Scientist: The target is a bacterial EndoU nuclease domain-containing protein from Kitasatospora setae: MLAGNTPVLVHNTGFCLQAANSAVLKAVENPSAFFIKNKHLSFSRGTWAKFDSADIAEVQGWVAQALKSDKAVFMQNGLRDTFKVEVDTGRVIGTQGQTGIRIIVSNDGRVINALPVNP

The starting binder is a nanobody: EVQLLESGGGLVQPGGSLRLSCAASGRTDLIKEMGWFRQAPGKGREFVATIERGGGTTYYGDSVKGRFTISRDNSKNTAYLQMNSLRAEDTAVYYCAAGLLIGAYVADENFYLYWGQGTQVTVSS

Here is the predicted structure of the unmutated complex.
């Protein structure tokens, strides 16, 4: 129905909301499976957002804690069959002073991206 | 698994009050929203109220604003619905609901993963 928007979410808002709830439950059960791109780790060369850690297991732990946080907010994401969770952790976790984490979760419960953000 | 158990329903006269309770058990550490929906005979499920775990932020359906108050006790994993100035149109089965997300969709029943079995509230002379 909506021009220029993601039509999947318009058709299936109720299904997407139920899927997102179940996906969060599944994701928090297996943090070691979270996909953290090397570009977002502190050893990466470039100007993009980076976690202030080179230890993927540590970052996976930060992401898991963020998903459990009472401040974790669900948002729509542009990529098909995904949603976004953003949380302000209240502490500096990015190399450029970021305190927030953006997490991209697939509807089947996989964390497919995470990066630091300014809330 | 999360289980939700409602209590406090019953028969009350118009203008009266009731307090509903919803006790959560199981994986309650993941619950971010607890709320209430109601369903009158022959009608769809209507959003009543919800409360966020961390901030005390509450939302109310238009038909109950000013008369109902939702609260929670995190140490008991229990949400409460104080219903005042009850009217005949408040007659319904009241369902407790719990979700793992917060966001703009709290009035949509599909935003909640866990549901209680319901408790009957009847407002009648």

Where do they meet?

Colleague: At the target's helical face from L17 to E29, and the neighboring stretch from K68 to Q76. The nanobody's CDR3 covers target L17, N21 and F74, while CDR1 and CDR2 sit near target K68 and D70. Numbering is sequential along each chain, not by an antibody scheme. None of these binders has been made or assayed; structures and outcomes alike are predictions.

Scientist: What about mutating the binder with E52→Y and L113→M?

Colleague: E52 in CDR2 has no steady target contact, and L113 in CDR3 rests against target N21. Predicted binding is reduced. No reliable pose emerges, and the two effects cannot be separated here.

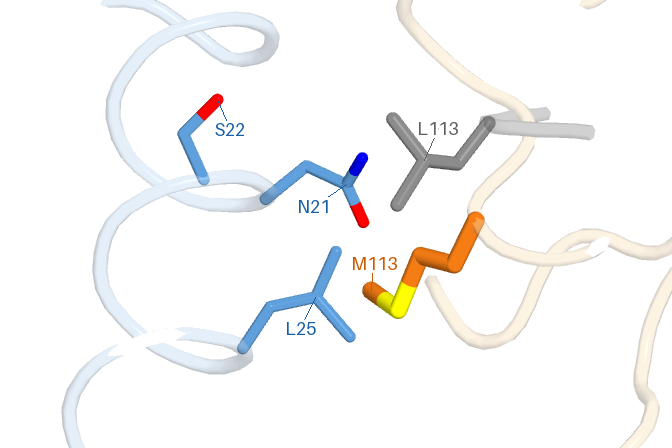
L113→M near target N21, S22 and L25, with the old side chain gray, the new one orange and target residues blue. Throughout, dashed lines are the polar contacts of just the one model drawn; the discussion ignores those that don't recur across predictions.

Scientist: And A107→M?

Colleague: A107 in CDR3 makes no lasting contact with the target. Computed binding goes down, with no dependable pose to explain why.

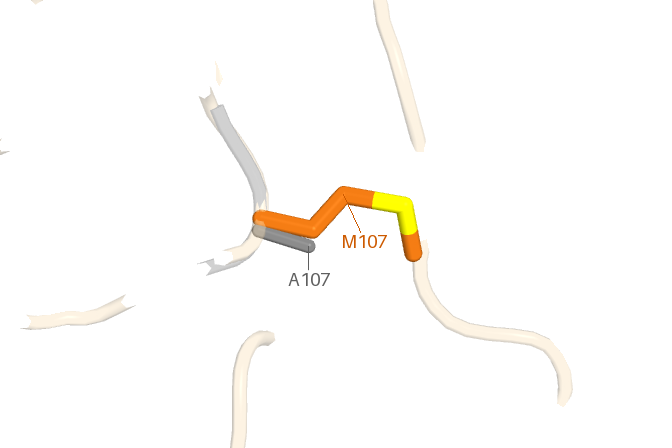
A107→M laid onto the earlier pose, with no target residue close enough to draw.

Scientist: Y105→M together with N110→Q?

Colleague: Both are in CDR3. Y105 lies against target L17 and F74 and hydrogen-bonds to Q76; N110 touches target G14 and hydrogen-bonds to Q18. This is a poorer predicted binder. Its placement is uncertain, but losing the aromatic ring or lengthening the amide could spoil the fit.

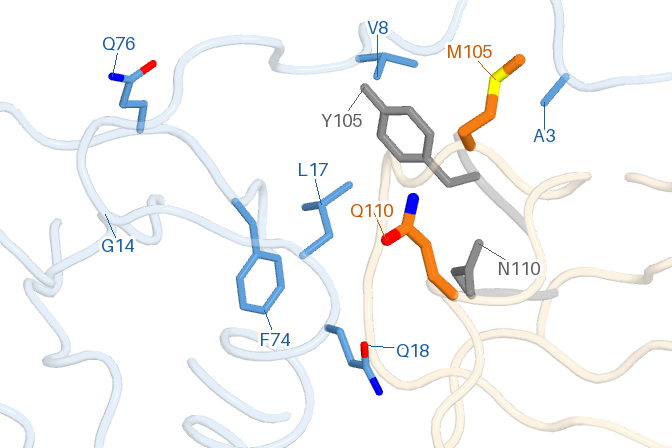
Y105→M and N110→Q with target residues including L17, Q18, F74 and Q76.

Scientist: What does A104→E do?

Colleague: A104 in CDR3 has no steady target partner. Predicted binding is reduced and the pose is unresolved. A charge may be unwelcome in this largely hydrophobic stretch of loop.

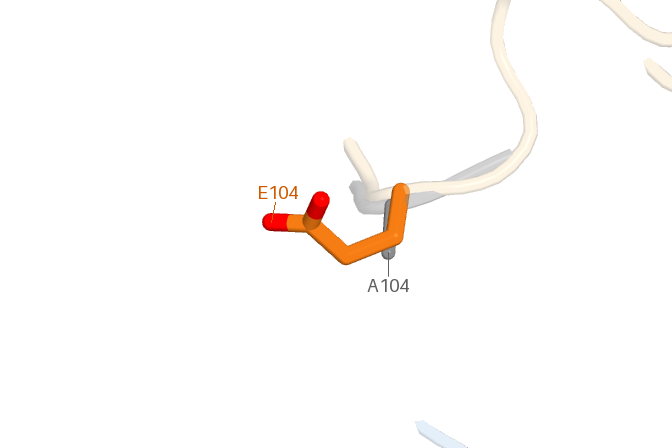
A104→E, with no target residue within drawing range.

Scientist: Suppose A107→M comes with D108→N?

Colleague: A107 has no regular contact, while its neighbor D108 leans on target L17. Computed binding goes down, without a trustworthy pose. A107→M is unfavorable alone, so this says little about removing the charge.

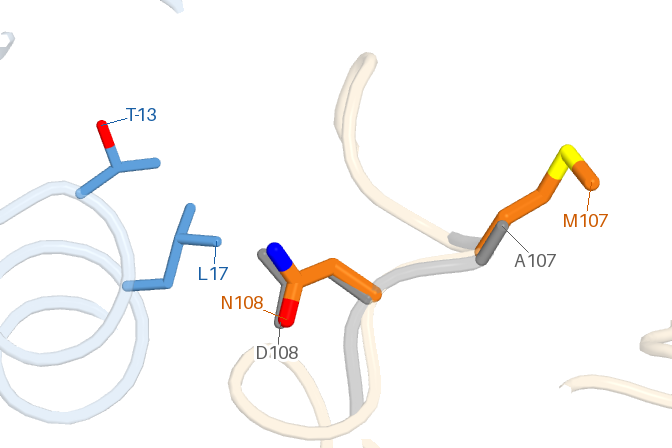
D108→N and A107→M laid onto the earlier pose, near target T13 and L17.

Scientist: How about R53→Y?

Colleague: R53 in CDR2 sits against target D70. The design is a poorer predicted binder, so the start remains the working design. The new contacts are uncertain, but tyrosine gives up a positive charge that probably suits the aspartate.

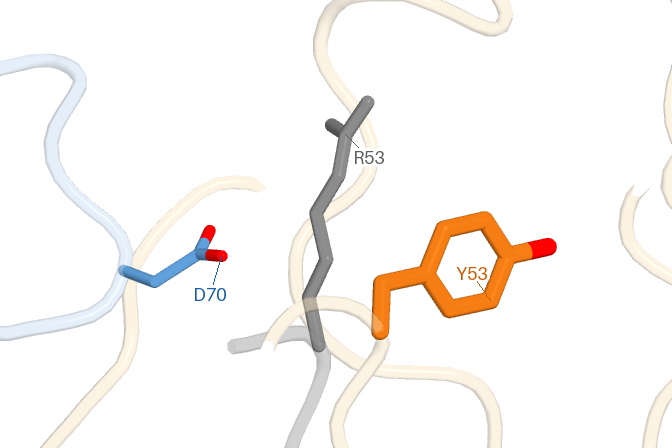
R53→Y beside target D70.

Scientist: And next door, G54→N?

Colleague: G54 only grazes target D70. Predicted binding is improved, and this becomes the working design. N54 now rests against D70, as does binder K32. A side chain here plausibly fills space that glycine leaves empty.

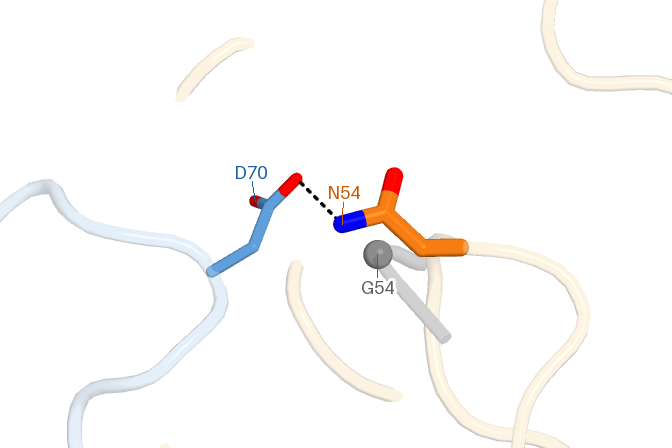
G54→N beside target D70.

Scientist: What if E52→Y alone is added to that?

Colleague: E52 still has no steady target contact. Computed binding goes down sharply, and no reliable pose is found. Direct contacts don't explain it.

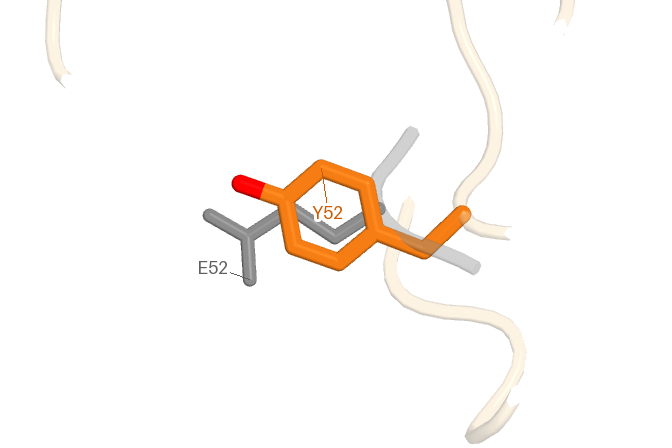
E52→Y, with no target residue near enough to show.

Scientist: Y112→F with Y114→K?

Colleague: These CDR3 tyrosines just brush target N21 and L25, respectively. Predicted binding is greatly reduced. The pose is undetermined; one or both tyrosines may support the loop's shape.

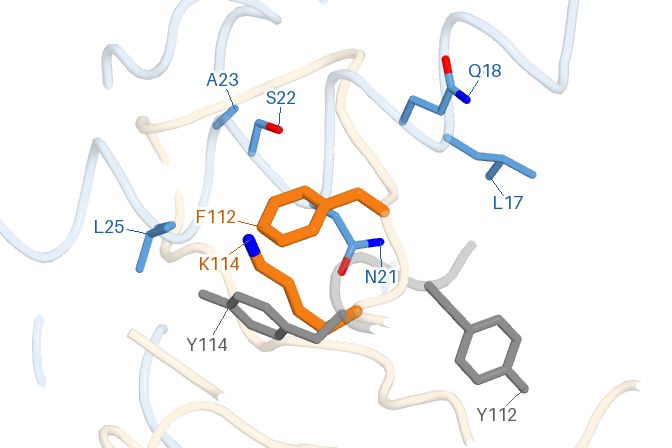
Y112→F and Y114→K laid onto the earlier pose, with target residues including N21 and L25.

Scientist: What about R27→Y and L101→R?

Colleague: R27 in CDR1 lightly touches target L25, V28 and E29. L101 in CDR3 nestles among target A20, N21, V24 and F74. This is a far poorer predicted binder, with no clear placement. Putting a charge into that mostly nonpolar patch is the likely cause, though neither mutation is isolated.

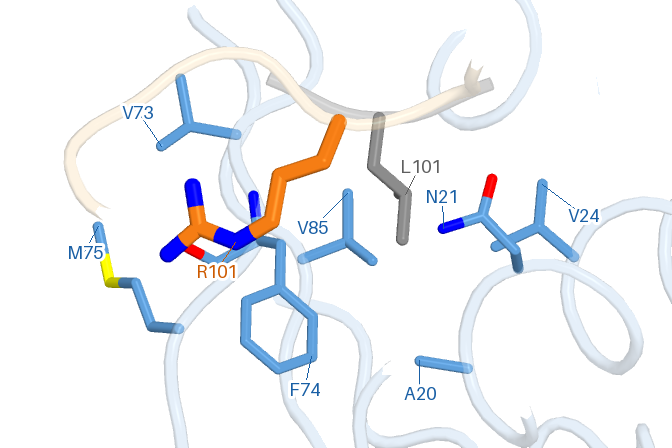
L101→R laid onto the earlier pose, among target residues including A20, N21, V24 and F74.

Scientist: And E33→I with L113→M?

Colleague: E33 in CDR1 has no stable target contact, and L113 touches target N21. Computed binding goes up greatly, and both mutations join the working design. M113 reaches target L25 as well as N21, I33 still has no steady partner, and binder Y105 loses its hydrogen bond to target Q76. Flexible methionine may suit the helix surface, while isoleucine may act within the nanobody. Neither earns sole credit, especially as L113→M fares worse when paired with E52→Y.

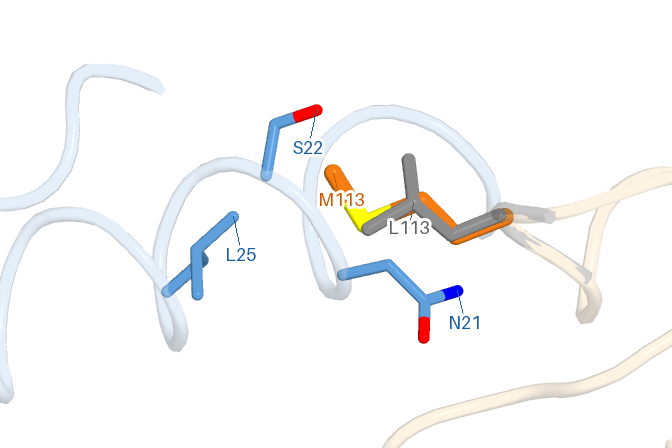
L113→M near target N21, S22 and L25.

Scientist: What happens with L100→T and G103→V?

Colleague: In CDR3, L100 contacts target N21 and hydrogen-bonds to it through the backbone, while G103 skims target V73 and F74. Predicted binding is strongly reduced. There is no credible pose, but both replacements branch close to the backbone and could distort the loop.

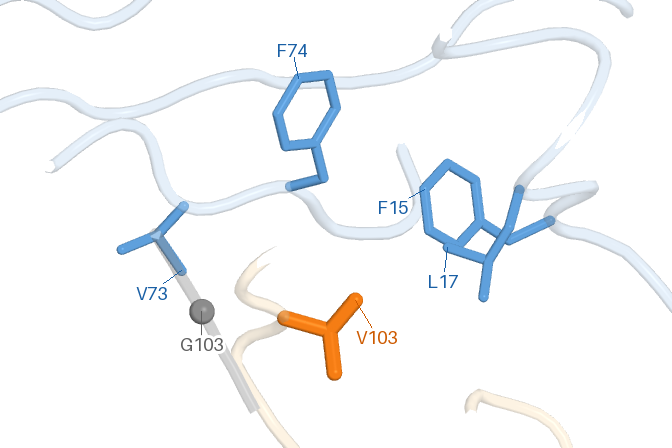
G103→V near target F15, L17, V73 and F74.

Scientist: L30→F?

Colleague: L30 in CDR1 lies against target K68. Predicted binding is essentially unchanged, so the working design keeps leucine. F30 touches target L25 and V28 as well as K68, and binder N110 picks up target L17. Extra contact evidently need not bring a predicted gain.

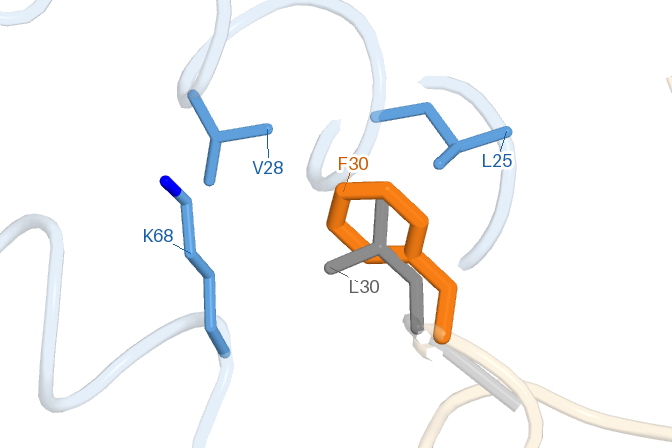
L30→F with target L25, V28 and K68.

Scientist: How about E52→Y paired with N54→A?

Colleague: E52 lacks a steady target partner, and N54 rests on target D70. This is a better predicted binder and becomes the working design. A54 keeps the D70 contact, Y52 makes no steady one, and binder N110 trades target G14 for L17. The contacts don't explain why tyrosine is now tolerated. Its effect may depend on its surroundings, such as the smaller A54 or the earlier E33→I.

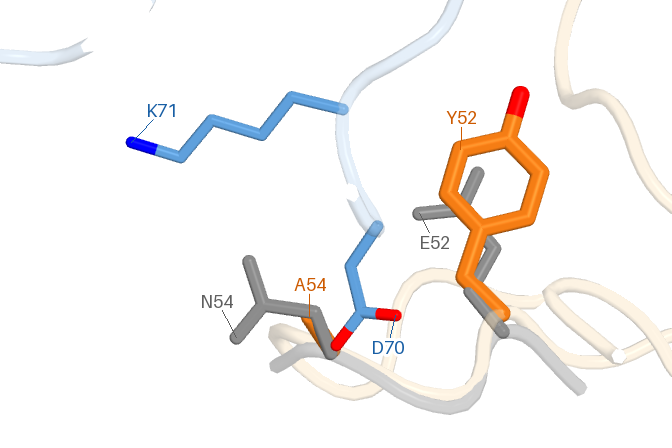
N54→A and E52→Y with target D70 and K71.

Scientist: Then A54→I and F111→Y?

Colleague: A54 touches target D70. F111 in CDR3 lies against target L17 and F74, and its backbone hydrogen-bonds to N21. Computed binding goes down steeply, leaving no dependable pose. Isoleucine may crowd D70, or the added hydroxyl may sit badly among nonpolar residues.

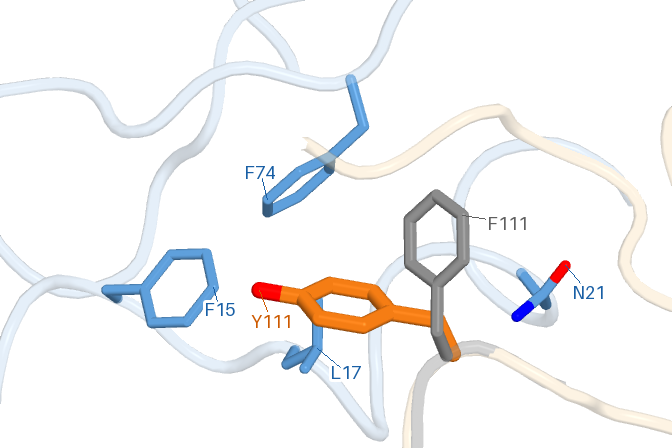
F111→Y laid onto the earlier pose, near target F15, L17, N21 and F74.

Scientist: And A54→V with G99→R?

Colleague: A54 again meets target D70, and G99 in CDR3 hardly reaches target N21. The result is a much poorer predicted binder. Its pose is uncertain, but either larger side chain could lack room.

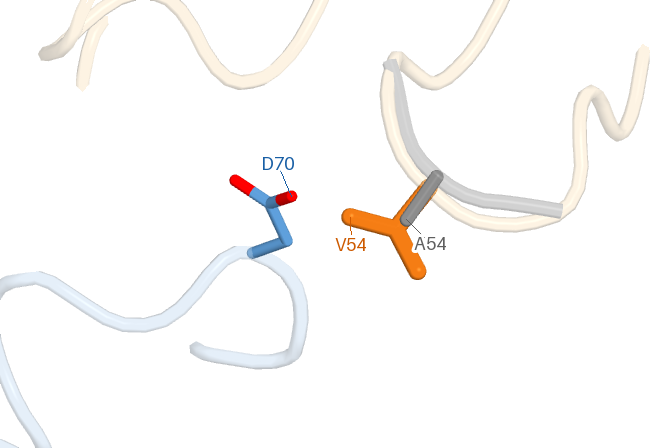
A54→V laid onto the earlier pose, beside target D70.

Scientist: What does R53→Y do in this background?

Colleague: Here R53 both rests against target D70 and forms a salt bridge with it. Predicted binding is greatly reduced, with no reliable placement. Losing the charge pair is the likely reason, consistent with the earlier result.

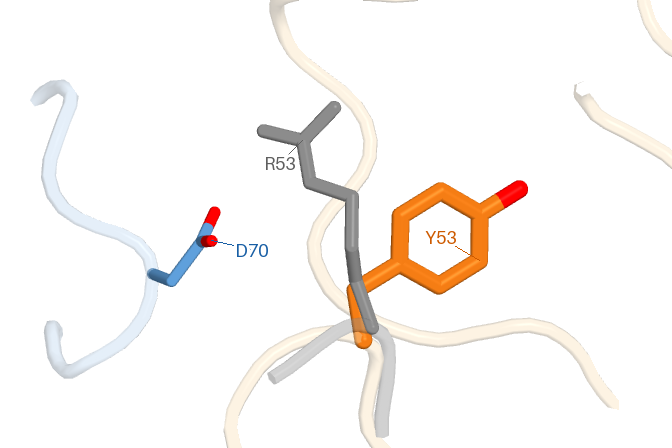
R53→Y laid onto the earlier pose, beside target D70.

Scientist: Which design comes out best overall?

Colleague: The one carrying E33→I, E52→Y, G54→A and L113→M. It is a far better predicted binder than the start, with a confidently modelled interface: EVQLLESGGGLVQPGGSLRLSCAASGRTDLIKIMGWFRQAPGKGREFVATIYRAGGTTYYGDSVKGRFTISRDNSKNTAYLQMNSLRAEDTAVYYCAAGLLIGAYVADENFYMYWGQGTQVTVSS

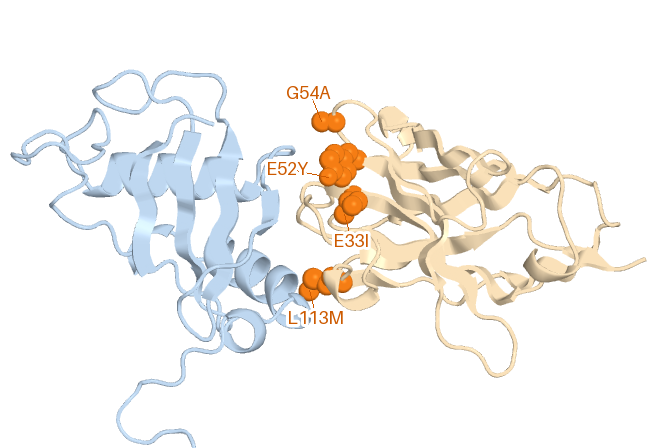
The final complex, with the target pale blue, the binder pale orange and side chains that differ from the start as orange spheres.

Scientist: So what does this target want from a binder?

Colleague: The predictions favor a largely hydrophobic CDR3. Binder L101 sits among target A20, V24, A72, F74 and V85, while aromatic Y105 and F111 cover target L17 and F74, with Y105 again hydrogen-bonding to Q76. Backbone hydrogen bonds tie binder L100 and F111 to target N21, and binder I102 to target A72 and F74. Methionine at 113 spans target N21 and L25, and is favored together with isoleucine at 33.

Around that core, the models favor complementary charges: binder R53 and K32 by target D70, and binder R27 paired with target E29. Binder position 54 appears to suit a small side chain, asparagine or, alongside Y52, alanine.

They argue against tyrosine at 53, glutamate at 104 and methionine at 107, and tyrosine at 52 depends on context. Less certainly, since these mutations come in pairs, they disfavor a charge at 101, replacing the CDR3 aromatics, enlarging its glycines, and side chains that branch near the backbone at 54 or 100.